Mutating a minibinder against bacterial shikimate kinase

The target is bacterial shikimate kinase.

Target sequence: MNEPPKKTPNLVLTGFMGTGKSALGRRVAALAARPFLDMDAEIERRAGKPIPRLFAEDGETAFRDLESALAAEWGRELEGTVISCGGGVVLREENLAALGANGVLVCLQARLEVILERTGRSRKRPLLETQDREQKIRDLLAARAPLYAQVPYQLDTSDLDPHTLALRLKHLWENSPAPNPVPPG

Starting binder sequence: MLSRIENMTPEELIEKQQRASYIKELLLLELRDAKKEKDKKKRAERIEQLLDDYEKEVEEAFS

All structures and binding outcomes here are computed predictions, not measurements.

1. Q: Binder E25, in helix 2, rests against target M17. What does E25Q do to predicted binding? A: The variant ranks lower, so the starting sequence remains the working design. Q25 still meets M17, but binder E57 loses a hydrogen bond to target S122, and binder E60 loses a salt bridge to target K124's neighbour R125. Glutamine keeps the shape of glutamate without its charge, so an acid may be useful here, near target K21.

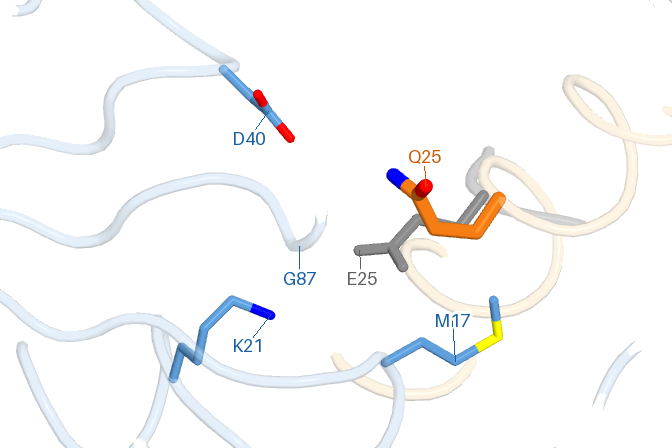
E25Q is shown with the old side chain in gray, the new one in orange, and target M17, K21, D40 and G87 in blue. Here and below, any dashes link polar atoms that lie close in one sampled model; the text counts only contacts that most of the models share.

2. Q: Binder L50, in helix 3, only grazes target L127 and L128. How does L50V fare? A: It scores below the working design and is dropped. V50 makes no lasting contact with the target, and two links disappear, from binder E48 to target R53 and from binder E57 to target S122. Valine is shorter and less suited to a helix than leucine, so it may disturb how helix 3 sits.

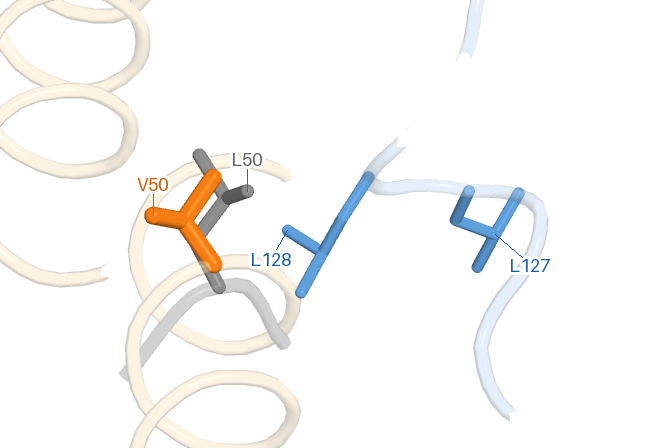
L50V is shown beside target L127 and L128.

3. Q: Binder E30, in helix 2, forms a salt bridge with target K136, while binder K56, in helix 3, brushes target R125. What follows from E30D with K56E? A: Predicted binding is weaker, and the pair is set aside. D30 keeps the bridge and E56 lightly touches target K124. However, binder Y22 loses its hydrogen bond to target R133, and binder E60 its bridge to R125. These losses may explain the result, though neither mutation can be singled out.

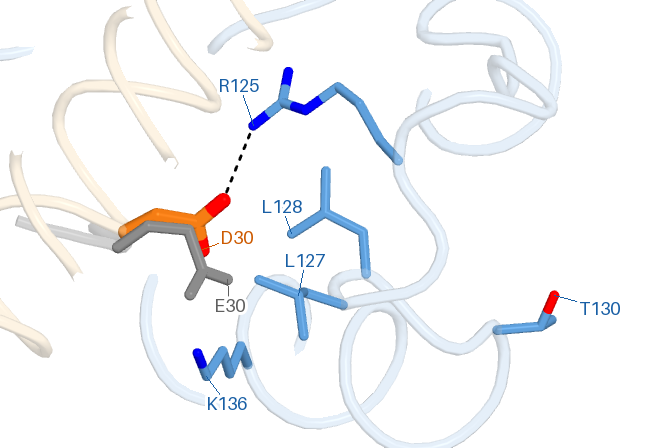
E30D is shown with target R125, L127, L128, T130 and K136.

4. Q: Binder L27, in helix 2, lies against target P52. How does L27R compare? A: It ranks higher and becomes the working design. The contacts do not explain why. R27 sits near target R125 and R133, which share its positive charge, while binder Y22, E30 and L31 lose their respective interactions with target R133, K136 and A56.

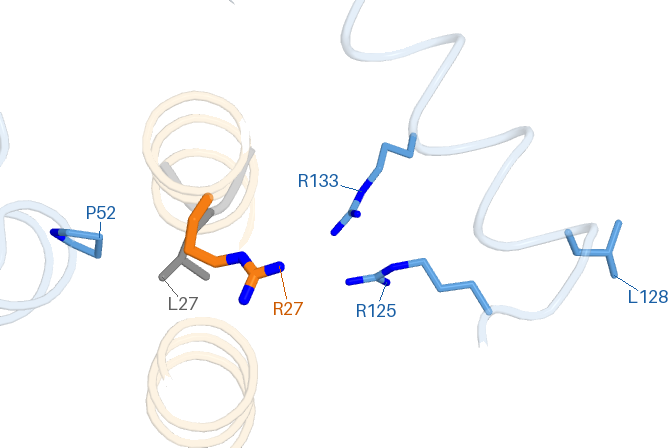
L27R is shown among target P52, R125, L128 and R133.

5. Q: In helix 2, binder L28 nestles against target I51, F55 and F63. Binder K35 lies along target F55 and A56 and hydrogen bonds to their backbone. What is the effect of L28G with K35H? A: The variant scores far below the working design and is discarded. It cannot be placed reliably on the target. Glycine removes the side chain that covers a hydrophobic patch and tends to loosen helices, while histidine lacks the reach of lysine. Either change could contribute.

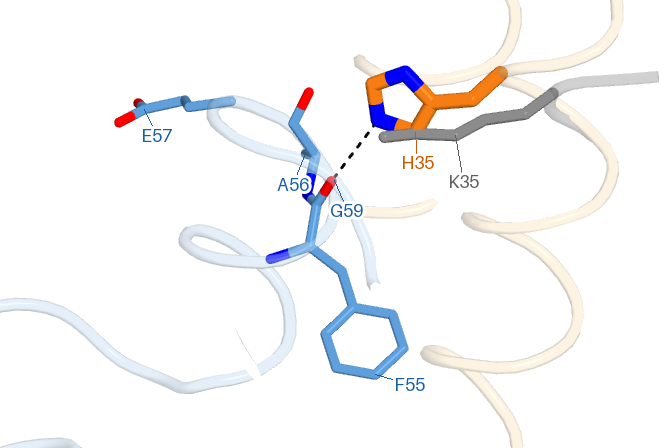
K35H is shown with target F55, A56, E57 and G59.

6. Q: Binder L29, in helix 2, contacts target K136 and L140, and binder E57, in helix 3, pairs with target R125. What happens with L29W and E57W? A: The pair is predicted to be strongly deleterious and is not kept. W29 retains only L140, W57 has no stable partner, and the binder shifts, drawing its Q18 away from target A23. Binder E30 and L31 regain contacts, but these apparently cannot make up for the added bulk and the lost bridge to R125.

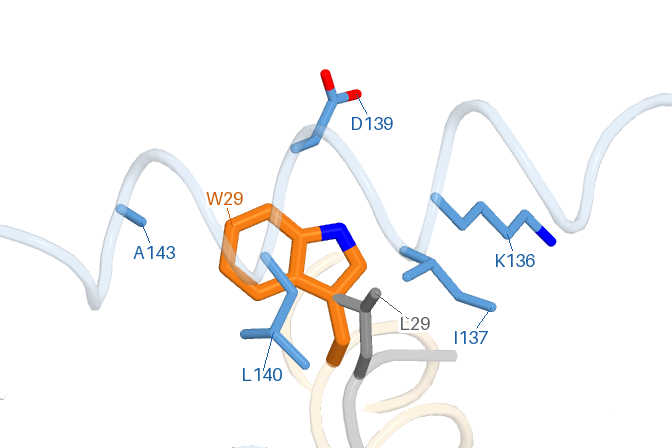
L29W is shown with target K136, I137, D139, L140 and A143.

7. Q: Binder L29 touches target K136 and L140, and binder E55, in helix 3, forms a salt bridge with target R53. Where does L29F with E55K rank? A: It ranks lower, leaving the working design unchanged. F29 keeps both neighbours, but K55 has no steady contact and binder E60 loses a bridge to target K124. Placing a positive charge near R53 is a plausible cost, although the larger ring at position 29 may also matter.

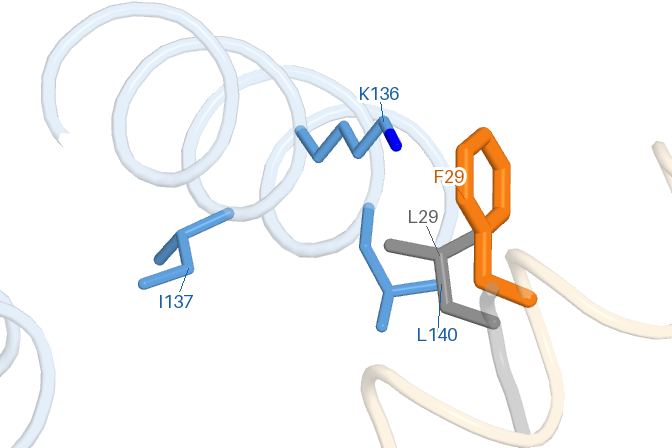
L29F is shown beside target K136, I137 and L140.

8. Q: Binder L28 sits on target I51, F55 and F63, while binder K56 now has no regular contact with the target. What do L28I and K56E do together? A: Predicted binding is stronger, and both mutations join L27R in the working design. I28 meets the same three hydrophobic residues, and E56 just reaches target K124. Isoleucine may fit the patch more closely, or the acid may suit the positively charged target loop nearby. Their shares are unknown, and K56E also appears in the lower-ranking variant 3.

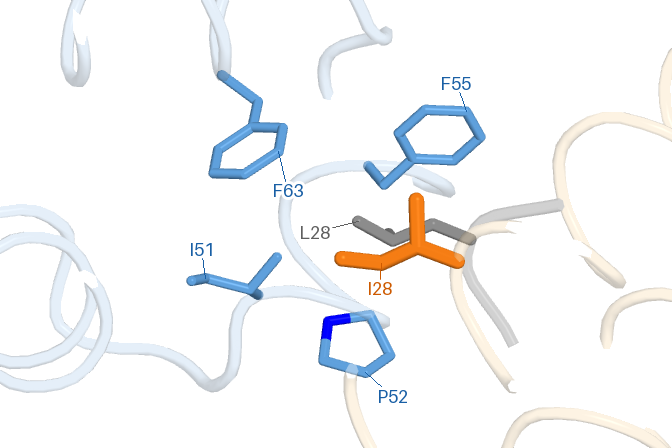
L28I is shown with target I51, P52, F55 and F63.

9. Q: Early in helix 2, binder E15 skims target R27. Binder Q18 fits against target G20, S22 and A23, with hydrogen bonds to the backbone of the last two. How does E15D with Q18T fare? A: It scores below the working design and is dropped. D15 has no lasting contact, and T18 only grazes A23. Binder I14 also leaves target R26, and binder E30 loses a bridge to target R125. Threonine is probably too short to reach the backbone groups that glutamine engages, though E15D may share the cost.

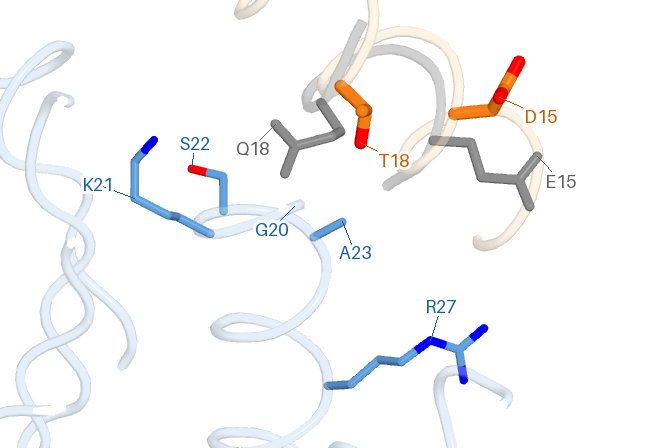
Q18T and E15D are shown with target G20, K21, S22, A23 and R27.

10. Q: Binder I28 covers target I51, F55 and F63, and binder E57 now makes only glancing contact with target S122 and R125. What comes of I28F with E57T? A: The variant ranks far lower and is discarded. No dependable bound arrangement emerges, so the cause is uncertain. The phenylalanine ring may be too large for the space over the hydrophobic patch, while threonine removes a negative charge and is less favorable in a helix.

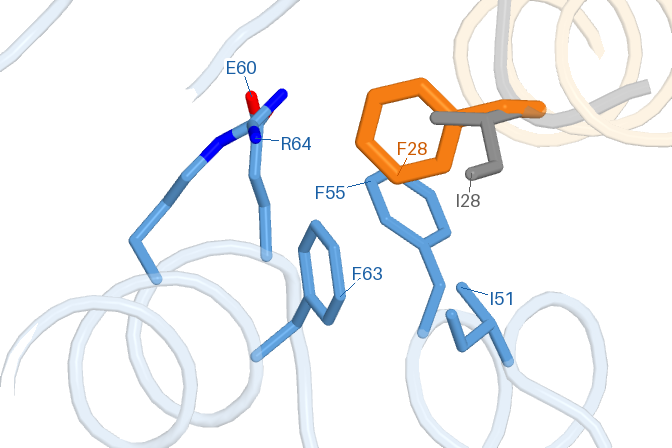
I28F is shown with target I51, F55, E60, F63 and R64.

11. Q: Binder Q17, in helix 2, leans on target R26 and hydrogen bonds to it. Binder L51, in helix 3, contacts target P52, R53 and A56. What is predicted for Q17W with L51W? A: Predicted binding is much weaker, and neither mutation is kept. The position of the binder on the target becomes uncertain. Both sites are already in contact with the target, so a tryptophan at either could crowd the interface.

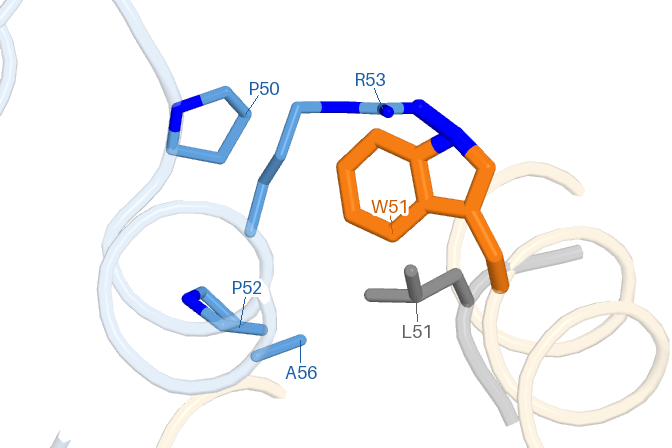
L51W is shown beside target P50, P52, R53 and A56.

12. Q: Binder Q17 engages target R26. Binder R32, in helix 2, touches target F55 and forms a salt bridge with target E60, close to the positive target residues R64 and R144. How does Q17D with R32E compare? A: It scores far below the working design and is set aside. E32 still touches F55 but now faces a like charge in E60. The binder shifts, and D17 hydrogen bonds to the backbone of target S22 and A23 in place of binder Q18. Repulsion at position 32 and the displacement of Q18 may both contribute, despite new packing by binder I14 and Y22.

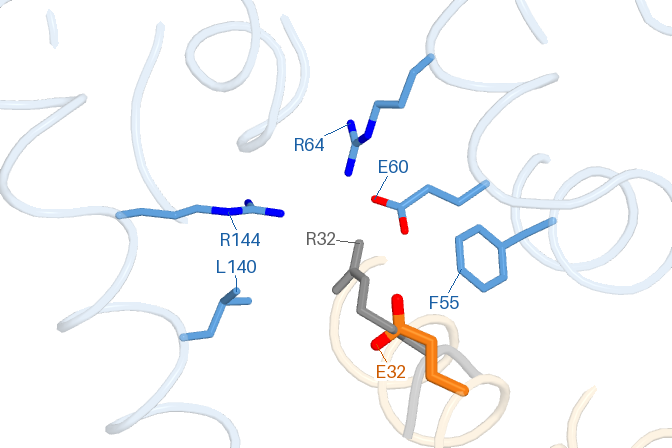
R32E is shown with target F55, E60, R64, L140 and R144.

13. Q: Binder K24, in helix 2, runs along target E44, I51 and P52 and forms a salt bridge with E44. What does K24H do? A: This single mutation is predicted to be strongly deleterious, so K24 stays. H24 still touches I51 and P52 but trades the bridge for a hydrogen bond to target D40. Binder Q18 also loses its hold on target G20, S22 and A23. Lysine probably suits this site because it offers both a long nonpolar stem and a charged tip, whereas histidine is shorter and mostly neutral.

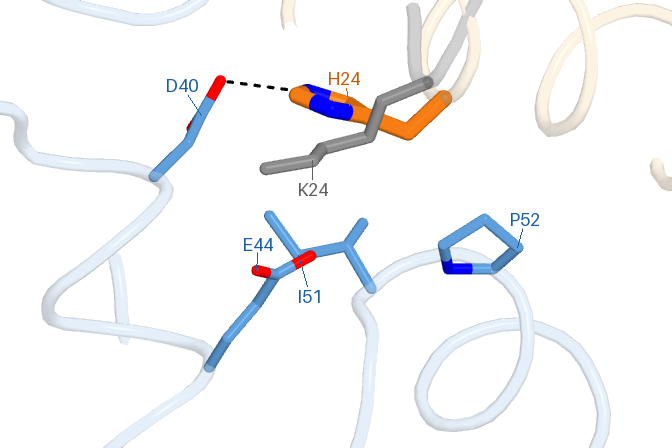
K24H is shown with target D40, E44, I51 and P52.

14. Q: Binder Y22, in helix 2, now rests on target G18, R118 and T119, and binder E30 bridges to target R125 and R133. What is the effect of Y22D with E30D? A: The variant scores above the working design and replaces it. D22 hydrogen bonds to the backbone of G18, and D30 keeps only the R133 bridge. Binder Q18 and E25 gain hydrogen bonds to the backbone of target K21 and M17, respectively. Glycine-rich loops like the one around G18 often cradle negative groups with their backbone amides, which may favor a small acid over a bulky ring.

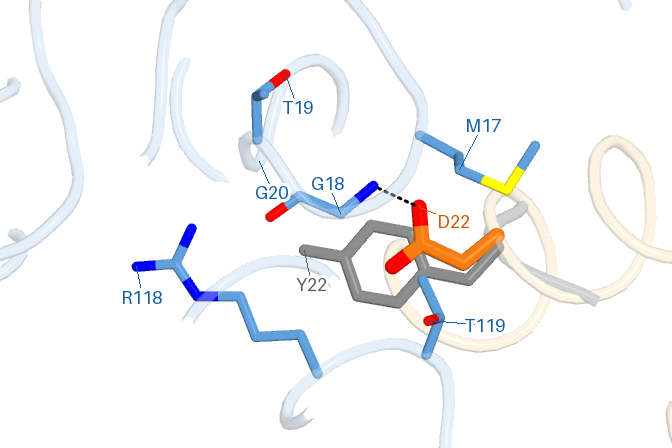
Y22D is shown with target M17, G18, T19, G20, R118 and T119.

15. Q: Binder D30 pairs with target R133. What happens when D30E restores the longer acid? A: The mutation is predicted to be about neutral, and the working design keeps D30. E30 reaches target R125 as well as R133. Binder R19 and K35 gain hydrogen bonds to the target backbone, while binder E25 loses the one to target M17. Since either acid serves here, the gain in variant 14 most likely comes from Y22D.

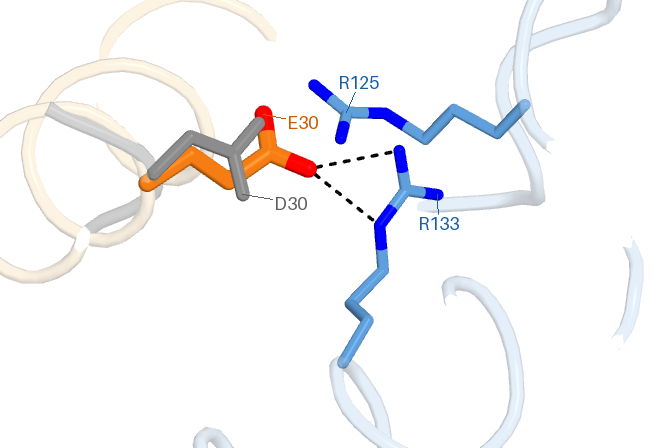
D30E is shown with target R125 and R133.

16. Q: In helix 3, binder Y54 lies on target P52 and binder E55 forms a salt bridge with target R53. Where does Y54I with E55D rank? A: It ranks about level with the working design, which is retained. I54 still meets P52, while D55 scarcely reaches R53. Binder D30 gains a bridge to target K136, and binder I14, Q17 and K24 each lose some packing. Gains and losses may cancel, or the ring at 54 and the bridge from 55 may simply be dispensable.

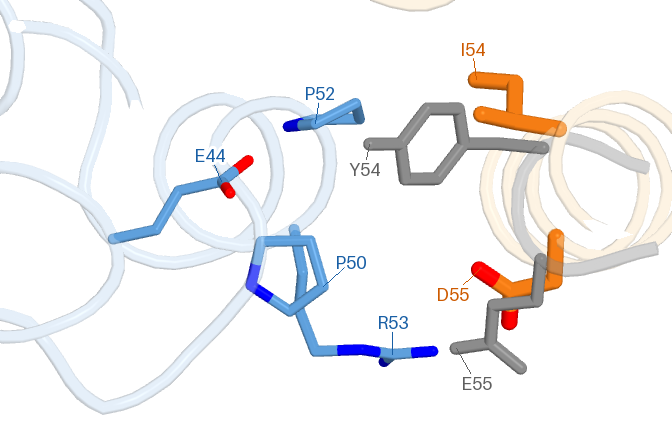
Y54I and E55D are shown with target E44, P50, P52 and R53.

The best design overall is variant 14, which carries Y22D, L27R, L28I, E30D and K56E. It ranks far higher than the starting binder, and its interface is predicted with confidence.

Final binder sequence: MLSRIENMTPEELIEKQQRASDIKELRILDLRDAKKEKDKKKRAERIEQLLDDYEEEVEEAFS

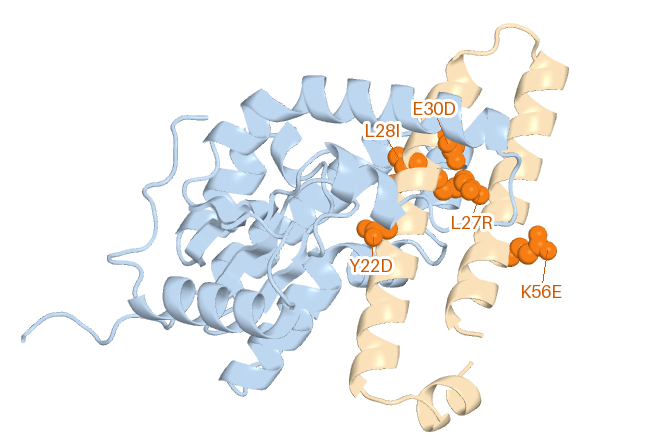
The final complex is shown with the target in pale blue, the binder in pale orange, and the side chains that differ from the start as orange spheres.

Against this target, the predictions favor a binder whose helix 2 joins a polar site to a hydrophobic one. At the polar site, target M17 to A23, they favor side chains that hydrogen bond to the backbone: glutamine at binder position 18, a small acid at 22, and glutamate at 25, which also pairs with target K21. On the patch formed by target I51, P52, F55 and F63, they favor medium-sized aliphatic residues, as in binder I28, L31 and L51.

Long positive side chains border that patch. Binder K24 pairs with target E44 and has the clearest support from a single mutation, binder R32 pairs with target E60, and binder K35 reaches the backbone of target F55. Arginine is also preferred to leucine at binder position 27, for reasons that remain unclear. Acids at binder positions 30, 33, 53, 55, 57 and 60 face target R53, K124, R125, R133 and K136, with some latitude in length at 30 and 55.

The predictions argue against neutralizing binder E25, replacing K24 with histidine, or shortening L50 to valine. With less certainty, because the mutations come in pairs, they also disfavor aromatic bulk at binder positions 17, 28, 29, 51 and 57, glycine at 28, a short side chain at 18, and charge reversal at 32 or 55.